# Tuning an antibody against a TusA family sulfurtransferase

Our starting design is an antibody Fv set against a TusA family sulfurtransferase from a Deltaproteobacteria bacterium.

Target: MSNSSPSSLPPTSWSPGDESLDLTGETCPFTFVRTRIALEALPIGGVLRVIVDHEPAVRNIPRSAREWGQEVLAVTVLAEQRWAIDLVRLVR

Starting design: VH: QVQLVESGPALVKPTQTLTLTCSFSGFSLSNGSMAVSWIRQPPGKALEWLALIDWKDEKSYSSSLKTRLTISKDTSKSQVVLTMTNMDPVDTATYYCARAIRPRRRGPWFFSLWGRGTLVTVSS VL: QPVLTQPPSASGTPGQRVTISCSGSSSYIGGNEISWYQQVPGTAPKLLIYGDSSRPSGVPDRFSGSKSATSASLAISGLQSEDEADYYCAAWGNSLDRVAVFGGGTKLTVL

Computed backbone of the complex, before any changes:
């Protein structure tokens, strides 16, 4: 029964800084500018959750990420006017 | 395009060792935060997870089958290999490889994309 | 010893809302993140829901996931004939072994 996990179960919430970017209160074009910077800071294969409350970003970030060659894993409604956009870095 | 394709023998005799290869493209296991996993499904039955190997070469195995399983990778060839010893007719199943991703650090793996599977029949 | 329990079958008529449950201990359900997979007969499984409620690109918005301490649910609204498939919940259990666990699967029939 050796296990490298510090607990029996993984945490259920997203951690700031490493894997999520809170862009609530931001509008285009800053939503994608900040998304690009954060995704470029991850290793190839890394996953980033971007939180937005600006509805146009829900369409614009996925479109721009795909045009860049990254993977859009999901867009999730978290609450009224609050979305999570999960991105995978596939390319430089 | 992210793809995974399983290859290996369609027929194996009891007691023989099964070797399956997962060839993948569109992502890398040399760095990042991805993994490849093997899952099997006997005809008409439920999915059963077998093993996973991640980009750091950390390996996980089904508790009930771990003495029979070995998983390895060759990142330069974009391949993951599963070996299962002492095959028995009850091991007849479709074997899938899948890309696993972990959206949260230290969070759970999810099987984001699956190969089409390869049927392995174990019979004399 | 099933860690995750699903009803073996479910049914509905086109247009209805159907819910498929996945039950287990709070350590595997409430303290974890549940994923759901759809398997159309004769095809490979496909990720339908991850992280309890996140829907991958390409999955219709009539599929939704939710969770409580000991149960996860997959809901399908506006049921369509193409939704006839097997549905599996899964968790990545890190109790003692860091393993994945699938439920037994639910065969959904569209009447």
């Amino acid at each position: 029964m050796s296990n490298s996990s510090p607990s029996s179960l993984p945490p259920t919430s997203w951690s700031p800084g490493d894997e999520s970017l809170d862009l609530t209160g931001e509008t285009c074009p800053f939503t994608f500018v900040r998304t690009r910077i954060a995704l470029e800071a991850l290793p190839i294969g890394g996953v980033l959750r971007v939180i937005v409350d600006h509805e146009p970003a829900v369409r614009n970030i996925p479109r721009s990420a795909r045009e860049w060659g990254q993977e859009v894993l999901a867009v999730t409604v978290l609450a009224e006017q609050r979305w999570a956009i999960d991105l995978v870095r596939l390319v430089r | 395009q992210v793809q995974l394709v399983e290859s290996g023998p369609a027929l194996v005799k009891p007691t023989q060792t099964l070797t399956l290869t997962c060839s993948f493209s569109g992502f890398s296991l040399s760095n990042g935060s991805m993994a490849v996993s093997w899952i099997r499904q006997p005809p008409g039955k439920a999915l059963e997870w077998l093993a996973l190997i991640d980009w750091k070469d950390e390996k996980s195995y089904s508790s009930s089958l771990k003495t029979r399983l070995t998983i390895s990778k060759d990142t330069s060839k974009s391949q993951v290999v599963l070996t299962m010893t002492n095959m028995d007719p009850v091991d007849t199943a479709t074997y899938y490889c899948a890309r696993a991703i972990r959206p949260r650090r230290r969070g759970p793996w999810f099987f984001s994309l699956w190969g089409r599977g390869t049927l392995v029949t174990v019979s004399s | 010893q099933p860690v995750l329990t699903q009803p073996p079958s479910a049914s509905g008529t086109p247009g209805q809302r159907v819910t498929i449950s996945c039950s287990g201990s709070s350590s595997y359900i409430g303290g974890n993140e549940i994923s759901w997979y759809q398997q159309v007969p004769g095809t490979a499984p496909k990720l339908l829901i991850y992280g309890d409620s996140s829907r991958p690109s390409g999955v219709p918005d009539r599929f939704s996931g939710s969770k409580s301490a000991t149960s996860a649910s997959l809901a399908i609204s506006g049921l369509q004939s193409e939704d006839e498939a097997d549905y599996y919940c899964a968790a990545w259990g890190n109790s003692l072994d860091r393993v994945a666990v699938f439920g037994g699967g639910t065969k959904l029939t569209v009447l």

HC and LC mark the antibody's heavy and light chains, each numbered sequentially, and residues without a prefix belong to the target. All structures and binding effects here are computed, not measured.

In CDR-H1, HC S33 hydrogen-bonds to the backbone of G45, and HC M34 rests against the same glycine. In CDR-H3, HC R99 forms a salt bridge with E71, while HC P103 and HC R104 lie against W14, the arginine also bonding to the S13 backbone.

The framework residue LC Y50 covers L73 and A74 and hydrogen-bonds to D86. In CDR-L2, LC S54 bonds to T76, and LC S57 to R66 and the backbones of V72 and L73.

## Step 1. Which way does binding move with HC N31W?

Prediction: Downward.

The asparagine only grazes I44, whereas tryptophan lies against I44, G45 and L90. But the pose shifts and HC S33 loses its bond to G45, so fitting the ring in may cost more than the added contact returns.

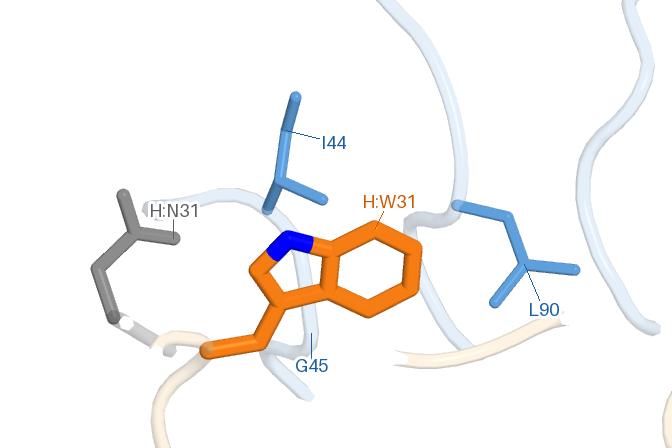
HC N31W beside I44, G45 and L90, with the old side chain gray, the new one orange and target residues blue. In every panel, a dashed line is a polar contact in that particular model; a bond that most other predictions lack is treated as absent in the text.

## Step 2. What is the expected effect of HC R99Q?

Prediction: Binding is likely much weaker than in the best design so far.

Glutamine is polar but uncharged, so it cannot replace the salt bridge to E71. The variant has no reliable pose, which suggests that this charge pair helps anchor the antibody.

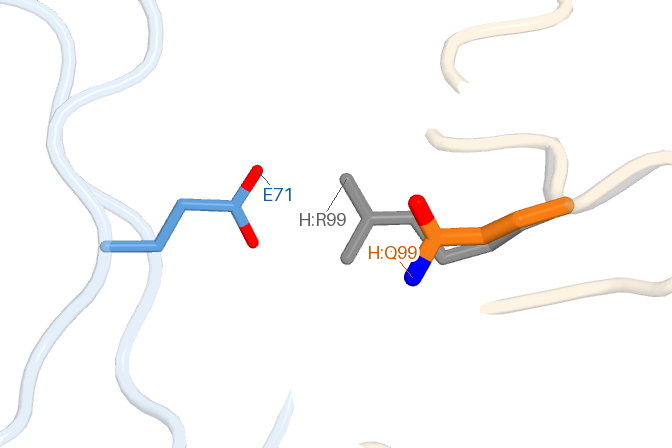
HC R99Q near E71, with the variant laid onto the earlier pose.

## Step 3. How does LC S54E stack up against the best design so far?

Prediction: Behind it.

Serine's hydrogen bond to T76 is traded for a longer, negatively charged side chain. Repulsion from nearby D86 is plausible, but the variant's placement is too uncertain to tell.

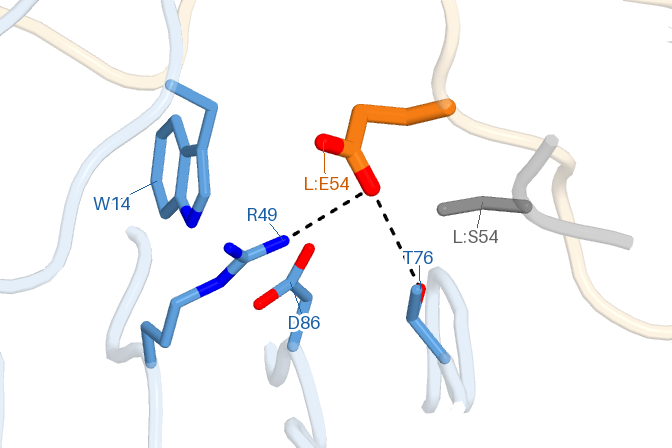
LC S54E with W14, R49, T76 and D86.

## Step 4. Where does LC Y50T take binding?

Prediction: Sharply downward.

Tyrosine does two jobs, laying its ring over L73 and A74 and extending its hydroxyl to D86. Threonine keeps a hydroxyl but probably lacks the reach for either job, and no dependable pose emerges.

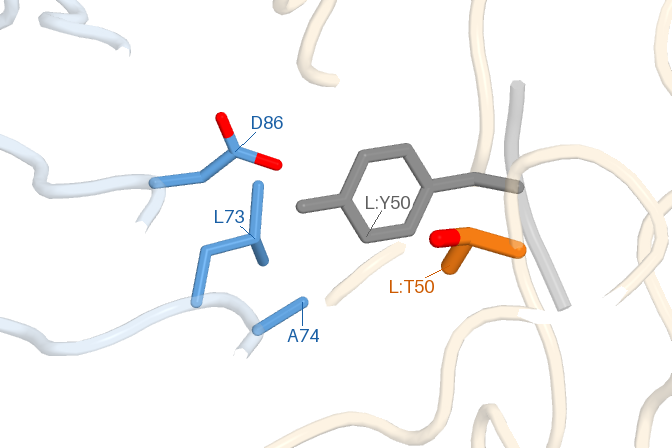
LC Y50T with L73, A74 and D86.

## Step 5. What should we expect from HC M34T?

Prediction: Binding is likely comparable to the best design so far.

The shorter threonine barely reaches G45, and HC S33 loses its bond there. As the pose shifts, HC V2 meets L90, HC N31 meets P43 and LC S54 settles against T76, perhaps in compensation. Methionine stays.

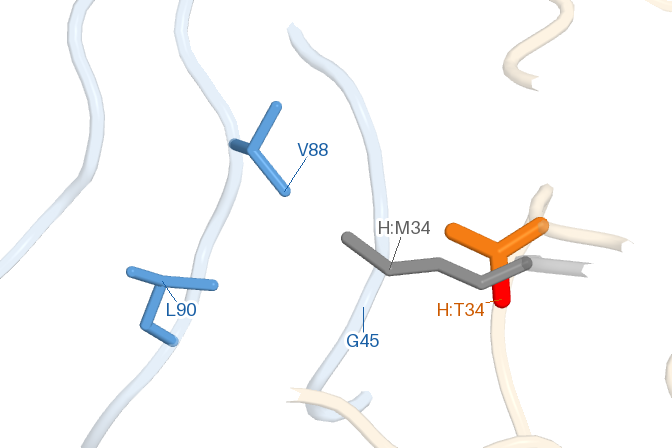
HC M34T with G45, V88 and L90.

## Step 6. How does HC N31D compare with the best design so far?

Prediction: It falls behind.

Aspartate brushes I44 just as asparagine does. HC R105 gains a bond to the G17 backbone, while HC S33 loses its bond to G45. A charge may be unwelcome beside this nonpolar loop, though the contacts offer no clear explanation.

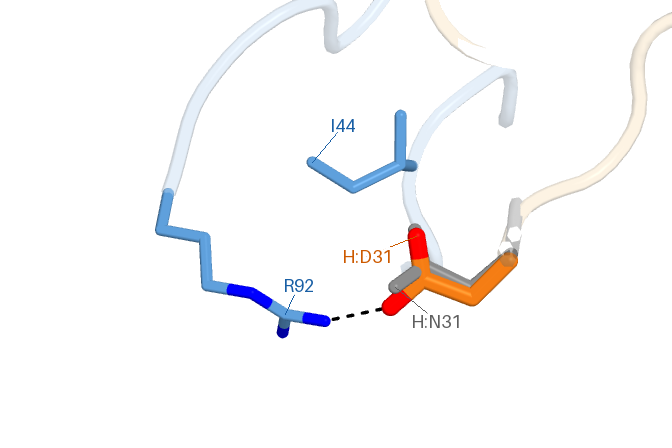
HC N31D near I44 and R92, with the old binder laid onto the new pose.

## Step 7. Which direction does binding go with LC S27N?

Prediction: Nowhere; it stays about flat.

Neither residue makes lasting contact with the target from this CDR-L1 position, and serine stays. The bond from HC S33 to G45 disappears even here, so its loss is a poor explanation for the earlier setbacks.

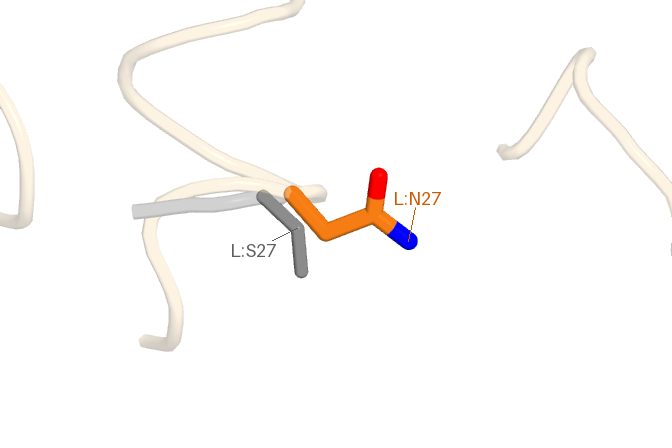
LC S27N, with the old binder laid onto the new pose and no target residue close enough to draw.

## Step 8. What is the likely outcome of HC I101H?

Prediction: Binding is severely impaired.

This CDR-H3 isoleucine only skims L73, with V47 and V88 nearby. Histidine's polar ring may suit these greasy neighbors poorly, although the variant gives no trustworthy pose to inspect.

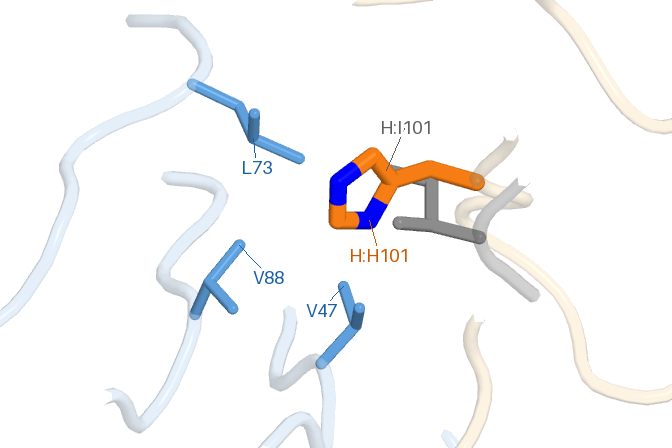
HC I101H among V47, L73 and V88.

## Step 9. How does LC S54V measure up?

Prediction: Ahead of the best design so far.

Valine gives up the hydrogen bond to T76 and lightly touches R49, A74, T76 and D86. The bonds from HC S33 to G45 and LC S57 to R66 also go. Given glutamate's result, a compact, uncharged side chain seems to suit this strand surface. LC S54V carries forward.

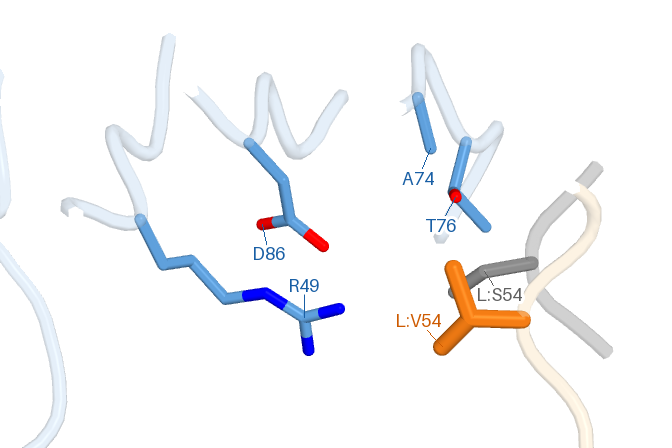
LC S54V with R49, A74, T76 and D86.

## Step 10. Which way does HC G32T push binding?

Prediction: Downward.

This CDR-H1 glycine sits lightly against P43, I44 and G45. Threonine presses on G45, HC R104 gains a salt bridge with E19, and LC S57 regains R66. Those gains do not explain the decline; threonine's branching close to the backbone may strain the loop.

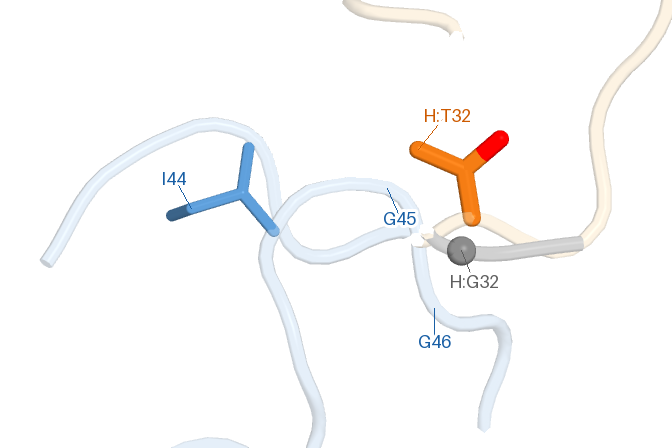
HC G32T near I44, G45 and G46, with the old binder laid onto the new pose.

## Step 11. What is the expected effect of LC Y50S?

Prediction: Binding is likely far weaker than in the best design so far.

Serine keeps none of tyrosine's hold on L73, A74 and D86, and a restored bond from LC S57 to R66 does not make up for it. As with threonine, a hydroxyl without the ring appears insufficient.

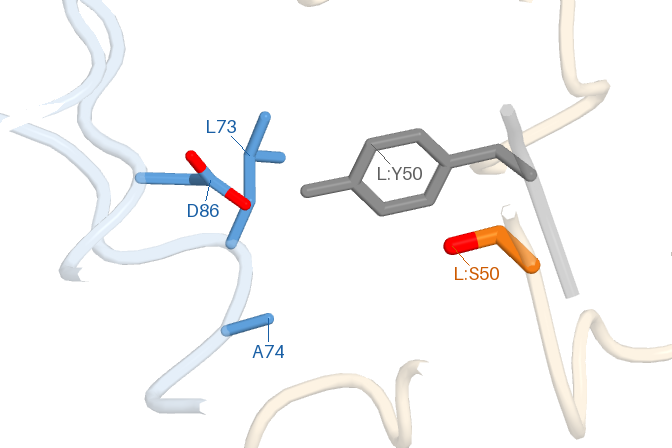
LC Y50S with L73, A74 and D86.

## Step 12. How does HC I101S stack up?

Prediction: Far behind the best design so far.

Isoleucine now brushes V47 and V88, and with serine the pose becomes uncertain. Both a small and a large polar replacement fare badly, suggesting that nonpolar bulk matters here more than the light contacts imply.

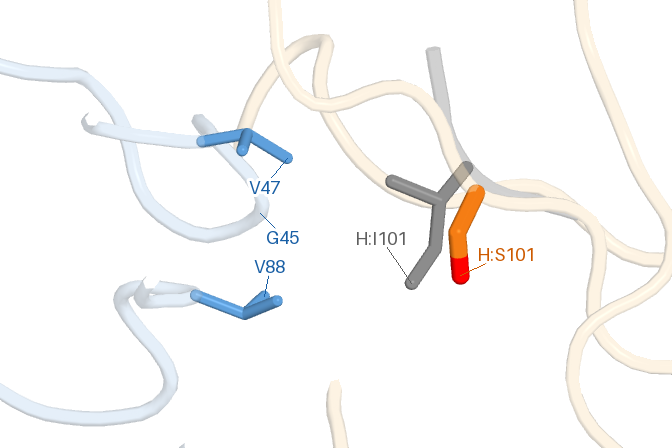
HC I101S near G45, V47 and V88, with the variant laid onto the earlier pose.

## Step 13. Where does binding move with HC G32K?

Prediction: It holds roughly steady.

In place of glycine's light touches, lysine makes a backbone-to-backbone hydrogen bond with I44. HC N31 settles against I44 and G45 and LC S57 regains R66, but HC M34 leaves G45. Size alone therefore seems unlikely to explain threonine's result. Glycine stays.

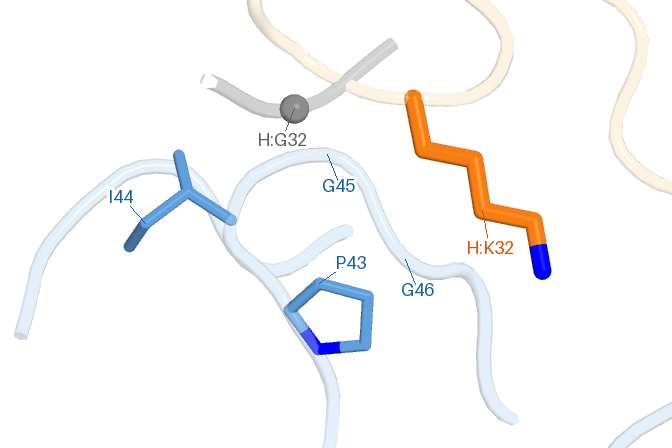
HC G32K with P43, I44, G45 and G46.

## Step 14. What should we expect from HC S33N?

Prediction: Binding is likely improved over the best design so far.

Serine by now only grazes I44, G45 and G46. Asparagine nestles against G46 and V47 and hydrogen-bonds to the V47 backbone. HC S30 also bonds to the backbone of I44, and HC N31 to that of I44 and G45. The longer amide seems to help seat CDR-H1 along this exposed main chain. HC S33N carries forward.

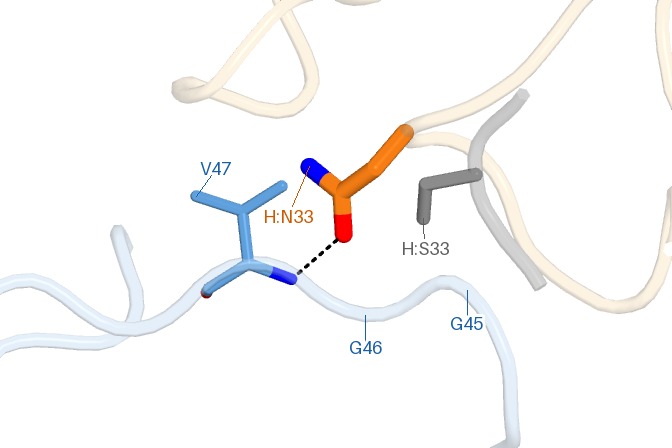
HC S33N near G45, G46 and V47, with the old binder laid onto the new pose.

## Step 15. How does HC P103M compare with the best design so far?

Prediction: It comes out ahead.

Proline rests on W14, whereas methionine lies against V47 and D86, and HC M34 picks up V88. Contacts from HC R104 to W14, HC R105 to G17 and LC Y50 to L73 are lost. A flexible, nonpolar side chain on the strands apparently outweighs that hold on the N-terminal stretch. HC P103M is kept.

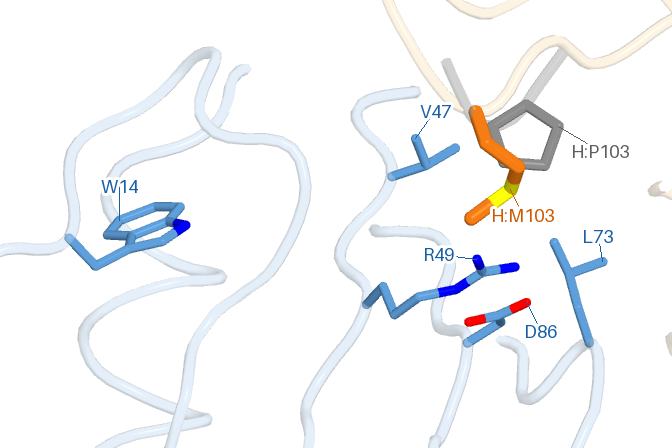
HC P103M with W14, V47, R49, L73 and D86.

## What this target wants

The best design overall combines LC S54V, HC S33N and HC P103M. It is predicted to bind far better than the start, with a confidently modelled interface.

Final design: VH: QVQLVESGPALVKPTQTLTLTCSFSGFSLSNGNMAVSWIRQPPGKALEWLALIDWKDEKSYSSSLKTRLTISKDTSKSQVVLTMTNMDPVDTATYYCARAIRMRRRGPWFFSLWGRGTLVTVSS VL: QPVLTQPPSASGTPGQRVTISCSGSSSYIGGNEISWYQQVPGTAPKLLIYGDSVRPSGVPDRFSGSKSATSASLAISGLQSEDEADYYCAAWGNSLDRVAVFGGGTKLTVL

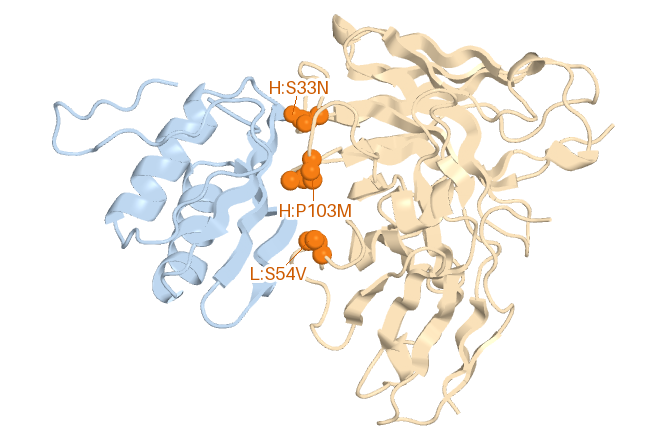
The final complex, with the target pale blue, the binder pale orange and the changed side chains as orange spheres.

The predictions favor keeping a positive charge at HC R99 for E71, an aromatic ring and hydroxyl at LC Y50 for A74 and D86, and nonpolar bulk at HC I101, which ends up against L73. Every replacement tried at these positions brings a large predicted loss.

Around that core, they favor compact valine at LC 54, flexible methionine at HC 103 over V47 and D86, and asparagine at HC 33 against V47. Backbone hydrogen bonds from HC S30 to I44 and LC S57 to L73 round out the interface, along with HC N31 against P43 and G45, and HC M34 against G45 and V88.

The predictions argue against acidic residues at HC 31 and LC 54, tryptophan at HC 31 and threonine at HC 32. Added contact alone is a poor guide: what seems to count is suitable chemistry on the target's strands and the loop around I44.